# Fitting a minibinder to the helix and strand of an Mrr domain protein

A phenylalanine on one of the target's strands offered a binder two kinds of grip: an aromatic ring to pack against and a backbone open to hydrogen bonding. Beside it lay a short helix, with a loop connecting helix to strand. The target was a restriction endonuclease type IV Mrr domain-containing protein from Campylobacterota, and the binder was a 91-residue minibinder that met it with its second and third helices.

Target sequence: MKEIVDFVQEKKLVFKSFRPIEIKSLGSRKKIDIYLAVDLKKYYACIIHIKKKSKILTKEALELMVLHEKLELLNDSKIKKKYIYIQAPLCSKAKALMQENKWMVWHQPILSN

Starting binder sequence: NKVFSAEEKAERPPLIAELRGLISIAFSLTKELEPYFETDNNIRDTVTFNKALVSLFLETMDSSGPEVLREMISIAKDIIGFFKDFIKETQ

Backbone model:
């Protein structure tokens, strides 16, 4: 909760509705947090928060973007806004791929030991 | 310890006072909404999230410049609006 709040504050986002979504309801077993929110302009937002030690590569970026599509199906609506907060090592190609698909990416790597 | 310019030092006190009042209102409204947390997941999750955000404002306002304080005030007003809308839905 605190880390996602810090992200939202840093990006100056305001949500009139903010709901955690059970990842299993999207047919996934990934250990990530995903949220459905509604902004001030009444647009739906998909928010993903990842915190892990392993590097995010382009295959995983594609899998994460599929979660947005599944959330659209679950909610039966267009989810225009896409935000991802990544606390993991991140491949530059994976970051570029998500940004090309209109994800707002906030990357804060965790110290690797 | 953040160093503020003379202009910032003049601007901050009324902004701090306004923000502190808004934070107090927001926390009071969360108390009114807590009874609905068991039966309305949207109220529970949204209020919990926004209460944590308002708590962050309270923790950081004394080290924030006027521009950041104005942003916090704007967001706090929006959050109070969301909480008041939820209260109307329960009536």
């Amino acid at each position: 909760m605190k880390e996602i709040v810090d992200f939202v504050q840093e990006k100056k986002l305001v949500f009139k509705s903010f709901r955690p979504i059970e990842i299993k309801s999207l047919g996934s077993r990934k250990k990530i947090d995903i949220y459905l929110a509604v902004d001030l302009k009444k647009y739906y937002a998909c928010i993903i928060h990842i915190k892990k030690k392993s590097k995010i590569l382009t295959k995983e970026a594609l899998e994460l973007m599929v979660l947005h599509e599944k959330l659209e199906l679950l909610n039966d609506s267009k989810i225009k806004k896409k935000y991802i907060y990544i606390q993991a090592p991140l491949c530059s190609k994976a970051k570029a791929l998500m940004q090309e698909n209109k994800w707002m990416v906030w990357h804060q790597p965790i110290l690797s030991n | 310890n953040k160093v503020f310019s003379a202009e910032e030092k003049a601007e901050r006190p009324p902004l701090i006072a306004e923000l502190r009042g808004l934070i107090s209102i927001a926390f009071s409204l969360t108390k009114e909404l807590e009874p609905y947390f068991e039966t309305d997941n949207n109220i529970r999750d949204t209020v919990t999230f926004n209460k944590a955000l308002v708590s962050l404002f309270l923790e950081t306002m004394d080290s924030s410049g006027p521009e950041v304080l104005r942003e916090m005030i704007s967001i706090a007003k929006d959050i109070i609006g969301f909480f008041k809308d939820f209260i109307k839905e329960t009536q």

Every structure and binding outcome described here was predicted by a model, and none was measured. Each candidate made one substitution in the running best, the top-ranked design up to that point.

## The target's loop

Following E71N, on helix 3, the binder was predicted to hold the target less tightly than the starting design did. The binder's E71 had rested against target K12 and formed a salt bridge with it. Asparagine is shorter and uncharged, and the model could not place it with confidence. That left the cause uncertain, so the drop could not be pinned on the missing salt bridge alone. The starting design remained the running best.

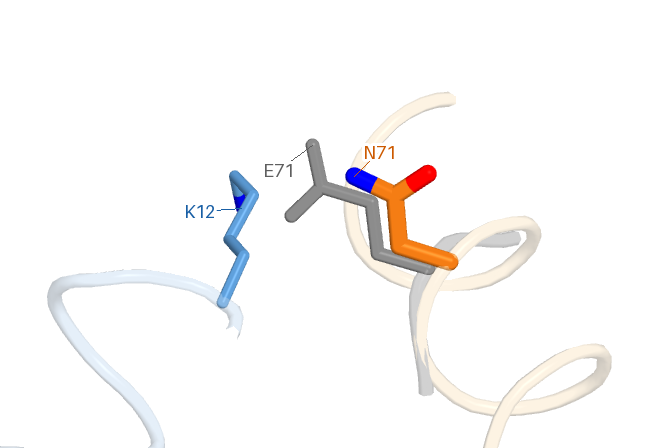
E71N beside target K12, with the old side chain in gray, the new one in orange and the target in blue. Each close-up shows one of several predicted models, with close polar atoms joined by dashes; only those that persist from model to model count as bonds in the text.

Incorporating I75M, one turn along the same helix, greatly boosted predicted affinity. Isoleucine had touched only target V14, whereas methionine reached both V14 and K12. Elsewhere, binder L56 gained contact with target V5, and binder D78 with target V14. A longer, flexible, nonpolar side chain probably lay across the loop more easily and let the neighboring residues settle closer. I75M was carried forward.

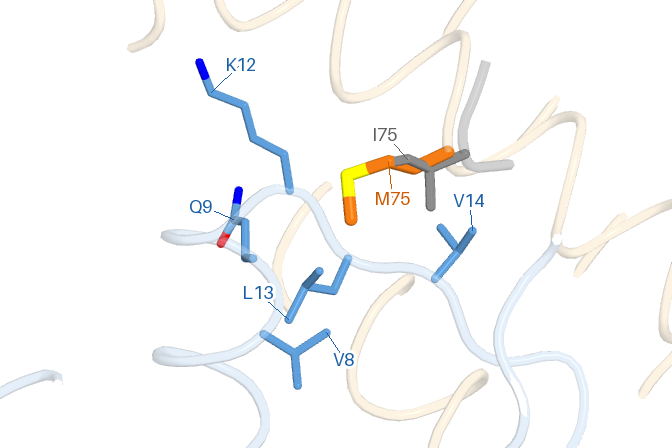
I75M with target V8, Q9, K12, L13 and V14.

## The serine on the target's strand

The thing to know about N42T, near the start of helix 2, is that it weakened the modelled interaction. Binder N42 had made a hydrogen bond to target S17, while threonine only grazed S17 and nearby R19. Threonine can form hydrogen bonds too, but its hydroxyl sits closer to the backbone than asparagine's amide and likely fell short. N42 stayed.

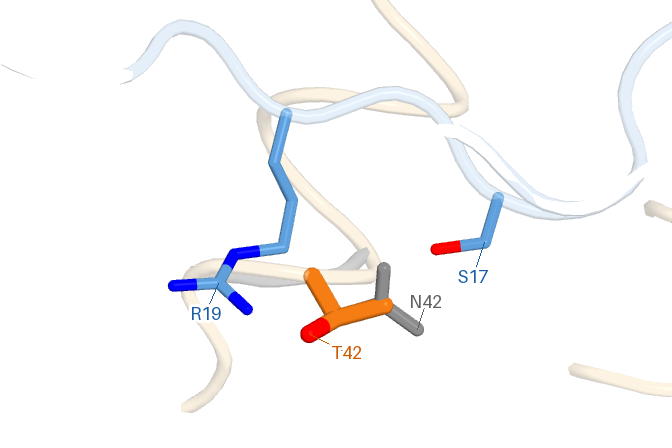
N42T next to target S17 and R19.

With N42S, the prediction was that the binder might well bind far less avidly. The hydrogen bond to target S17 disappeared again, and serine made no lasting contact with the target. Both substitutions at this position suggested that polarity was of little use without enough reach. The running best kept its asparagine.

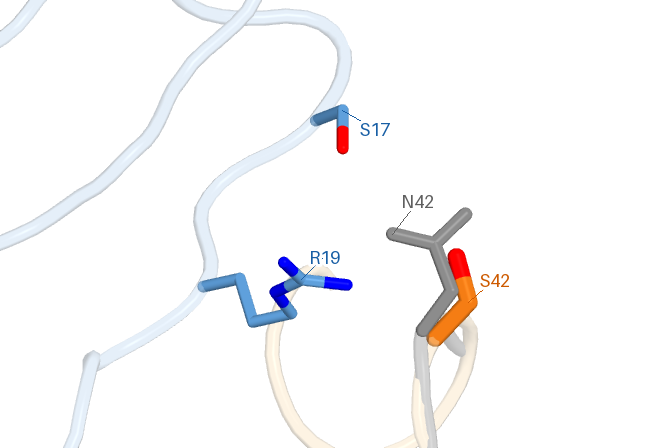
N42S next to target S17 and R19.

## The face of the target's helix

Think of L56D, farther along helix 2, as a downgrade to predicted binding. Leucine had lain against target V5, D6 and Q9. Aspartate kept the contact with V5 and formed a salt bridge with target K2, but it also brought its negative charge close to that of target D6. The repulsion may have outweighed the new ion pair, and the substitution was dropped.

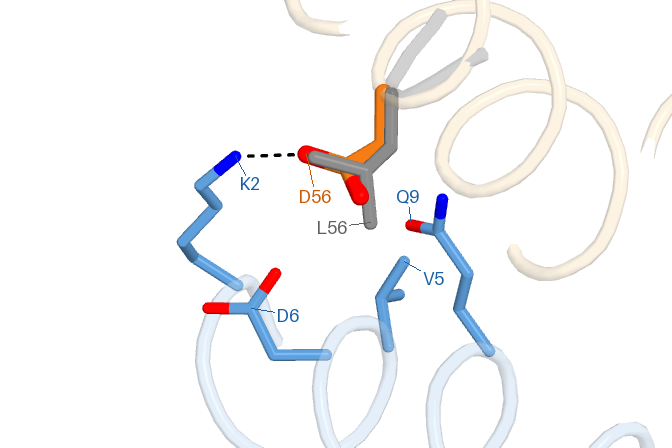
L56D among target K2, V5, D6 and Q9.

Scoring T60K, another turn along helix 2, suggested better binding in the model. Threonine had scarcely reached target Q9, whereas lysine formed a hydrogen bond with it. The long side chain presumably spanned a gap that threonine could not, bringing a donor group to the glutamine's amide. T60K joined I75M in the running best.

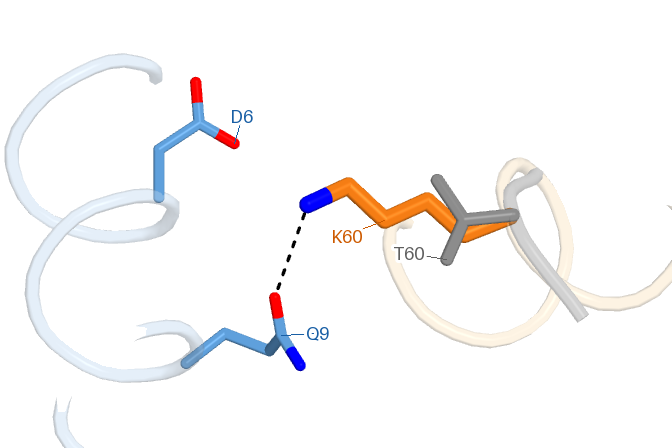
T60K with target D6 and Q9.

## Along the loop and strand

Following F82S, on helix 3, the binder was expected to bind about as tightly as the running best. The phenylalanine ring had covered target V14, F15, K16 and L40, and serine touched only K16. Giving up so much contact at no apparent cost hinted that the ring contributed less than its footprint implied. With nothing gained, F82 stayed.

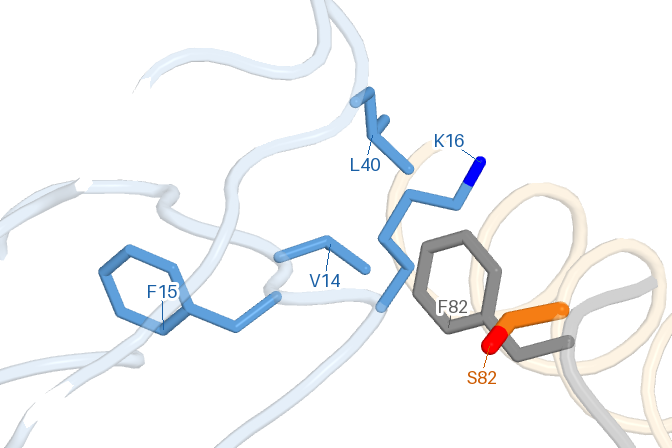
F82S with target V14, F15, K16 and L40.

Incorporating M75R reduced computed affinity. Arginine preserved methionine's contacts with target K12 and V14, and it also leaned on target Q9 and hydrogen-bonded to it. However, binder K60 lost its own bond to that glutamine, binder L56 lost touch with target D6, and binder D78 with target V14. The arginine may have competed for a partner already in use while placing a charge in a spot better suited to a nonpolar chain. M75 was retained.

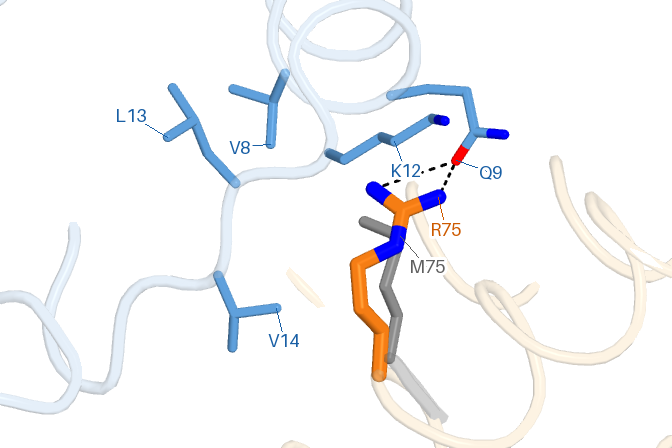
M75R with target V8, Q9, K12, L13 and V14.

The thing to know about D45L, on helix 2, is that it sharply weakened the predicted interaction. Leucine sat against target R19 and P20, just as aspartate had. Contacts even appeared elsewhere: binder T46 met target K16, binder F49 met target M1, and binder K60 formed a salt bridge with target D6. None of this explained the loss. A negative charge near target R19 may have helped even without a direct salt bridge, but that was only an inference. D45 stayed.

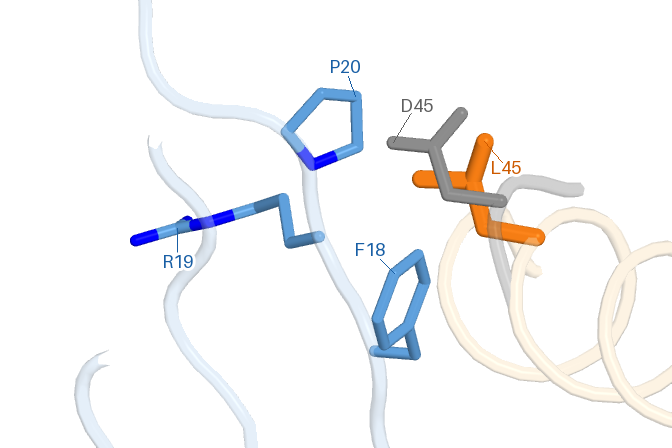
D45L beside target F18, R19 and P20.

With F82L, the model indicated that the binder might well bind less avidly. Leucine kept the ring's contact with target K16 and gave up V14, F15 and L40, while binder K60 again paired with target D6. Serine had shed the same contacts without a penalty, so lost packing alone could not account for the result. The candidate was set aside.

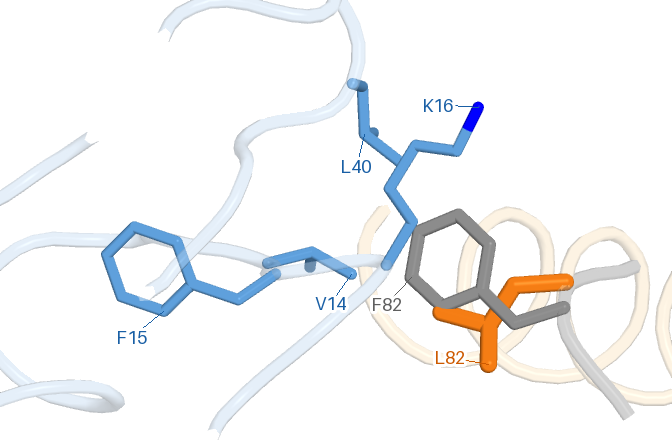
F82L with target V14, F15, K16 and L40.

Think of F86V, near the end of helix 3, as a large downgrade to modelled binding. Binder F86 had only brushed target K16, and valine made no steady contact at all. The larger changes were indirect. Binder F82 came away from target V14, F15 and L40, while binder T46, K60 and I79 picked up target K16, D6 and V14, respectively. The ring at position 86 may have braced the binder's own helices, so that shrinking it shifted the whole binding face. F86 was kept.

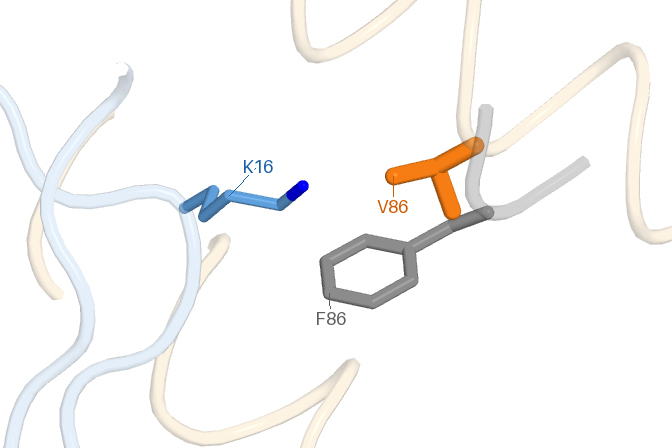
F86V near target K16.

## The target's helix and the adjoining loop

Scoring L56N suggested better predicted binding. Where leucine had simply rested on target V5, D6 and Q9, asparagine kept the V5 contact and hydrogen-bonded to target K2, D6 and Q9. Binder K60 traded its hydrogen bond with target Q9 for a salt bridge with target D6.

The earlier L56D made a useful comparison. Aspartate and asparagine have nearly the same shape, but the neutral amide both donates and accepts hydrogen bonds. That probably let it engage a lysine and an aspartate together without repelling either. L56N was carried forward, making the running best I75M+T60K+L56N.

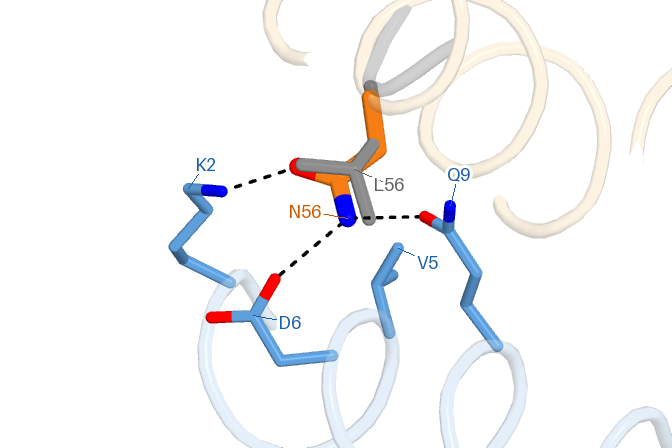
L56N among target K2, V5, D6 and Q9.

Following M75Q, the binder was predicted to bind far less tightly. Glutamine still touched target V14 and made a hydrogen bond to the backbone of target L13, but it lost methionine's packing against target K12. The two side chains are similar in length, which pointed to polarity as the likely problem. An amide must shed water to enter an interface, and the new bond may not have repaid that cost. As with arginine, an added hydrogen bond came with a poorer outcome, and M75 stayed.

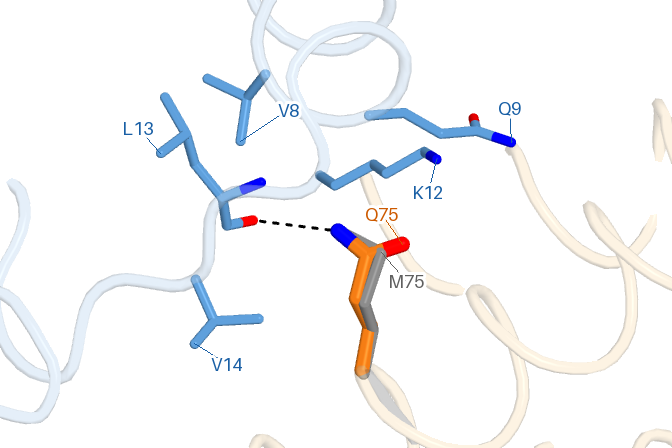
M75Q with target V8, Q9, K12, L13 and V14.

Incorporating K60V lowered the expected affinity. Binder K60 had formed a salt bridge with target D6, although it also sat near the like charge of target K2. Valine removed both interactions and only skimmed target Q9, much as the original threonine had. A short, branched side chain seemed unable to do much from this distance, and the lysine was retained.

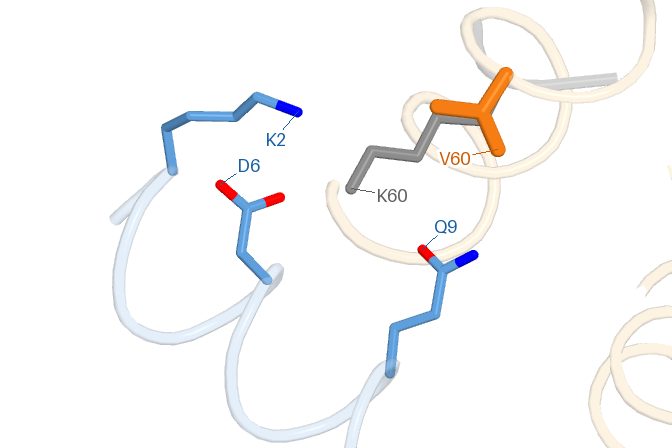
K60V with target K2, D6 and Q9.

## The edges of the interface

The thing to know about N41D, early in helix 2, is that it left the computed interaction essentially alone. Neither asparagine nor aspartate made steady contact with the target, so the added charge probably had nothing to act on. Its neighbor in the binder, N42, had been much more sensitive, a reminder that adjacent residues in a helix point in different directions. The running best did not change.

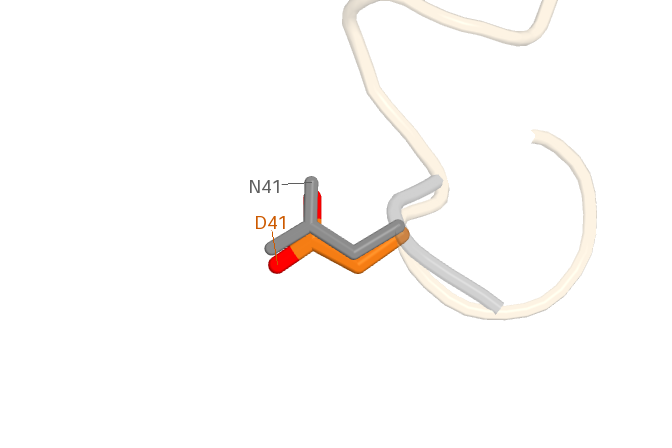
N41D on the binder, with no target residue close enough to be drawn.

With E71D, the prediction was that the binder might well bind just as before. Aspartate is one carbon shorter than glutamate, yet it kept both the packing and the salt bridge with target K12. The flexible lysine could presumably make up the difference. E71 stayed in place.

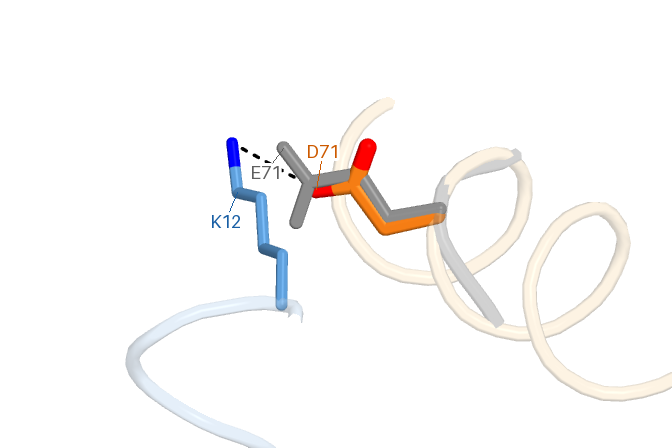
E71D beside target K12.

Think of E71N, now made on I75M+T60K+L56N, as a neutral substitution for predicted binding. Asparagine lost the salt bridge but still lay against target K12. The same substitution had ranked worse in the starting design, so its effect depended on the rest of the binder. Perhaps the interface relied less on this charge once binder M75 also touched target K12 and helix 2 had more polar contacts. The substitution was not carried forward.

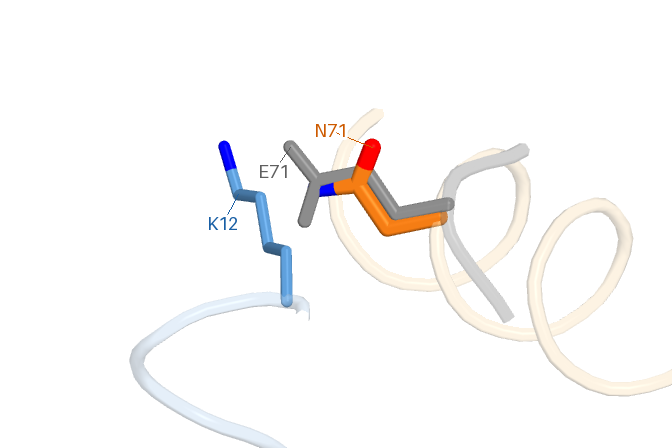
E71N beside target K12.

## Helix 3 opposite target K16

Scoring F82V suggested better binding in the model. Valine touched only target K16, giving up the ring's contacts with V14, F15 and L40. Meanwhile, binder I79 came against target V14, and binder F49 against target M1.

Serine and leucine had also touched only K16, with neutral and poorer outcomes respectively, so that contact did not explain the gain. A compact, branched, nonpolar side chain may have let the neighboring residues seat better. The comparison was imperfect, however, because only valine was tried with L56N already present. F82V entered the running best.

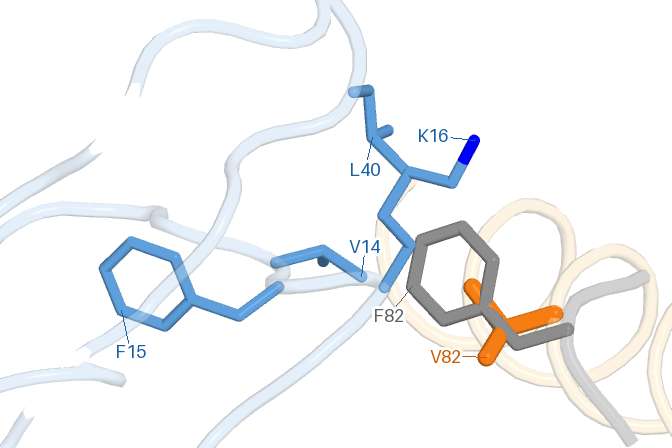
F82V with target V14, F15, K16 and L40.

## Helix 1, behind the binding face

Following R12M, in the binder's first helix, the design was expected to bind about as tightly as the running best. Neither arginine nor methionine had any lasting contact with the target, which probably explained why removing a charge made so little difference. The binder kept R12.

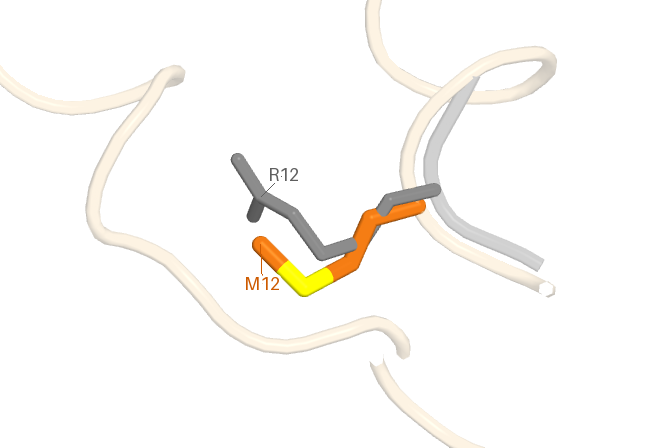
R12M on the binder, with no target residue close enough to be drawn.

## The whole interface

The best design overall was I75M+T60K+L56N+F82V. Its predicted binding was far better than that of the starting design, and its interface was modelled with confidence.

Final binder sequence: NKVFSAEEKAERPPLIAELRGLISIAFSLTKELEPYFETDNNIRDTVTFNKALVSNFLEKMDSSGPEVLREMISMAKDIIGVFKDFIKETQ

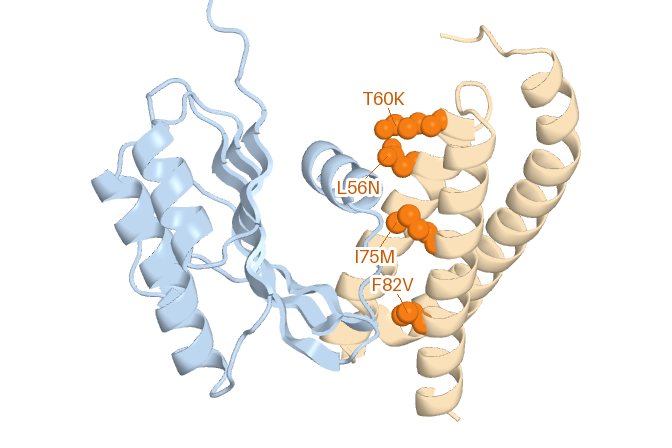
The whole final complex, with the target in pale blue, the binder in pale orange and the side chains that differ from the start as orange spheres.

Helix 2 carried much of this interface. Binder F49 nestled among target M1, V5, V8 and F18, the strand's phenylalanine. Binder L53 lay against target V5 and Q9, and binder F57 also met that glutamine. Binder T46 and N50 hydrogen-bonded to the backbone of target F18 and F15, respectively, and binder E59 formed a salt bridge with target K2. None of these binder positions was varied, so their roles were read from the modelled structure alone.

Around that center, the predictions favored polar side chains with enough reach. On the strand side, those were asparagine at binder position 42, facing target S17, and aspartate at 45, near target R19 and P20. Against the target's helix, they were a neutral amide at binder position 56 and a long lysine at 60.

On helix 3, the predictions favored nonpolar side chains of particular shapes: a flexible methionine at 75 across target K12 and V14, a compact valine at 82, and phenylalanine at 86 despite its minimal contact with the target. Position 71 accepted either acidic residue, and in the improved background it tolerated asparagine too.

The choices to avoid, by these predictions, were short hydroxyl side chains at binder position 42, leucine at 45 or 82, a negative charge at 56 beside target D6, short branched residues at 60, polar or charged residues at 75, and valine in place of the ring at 86.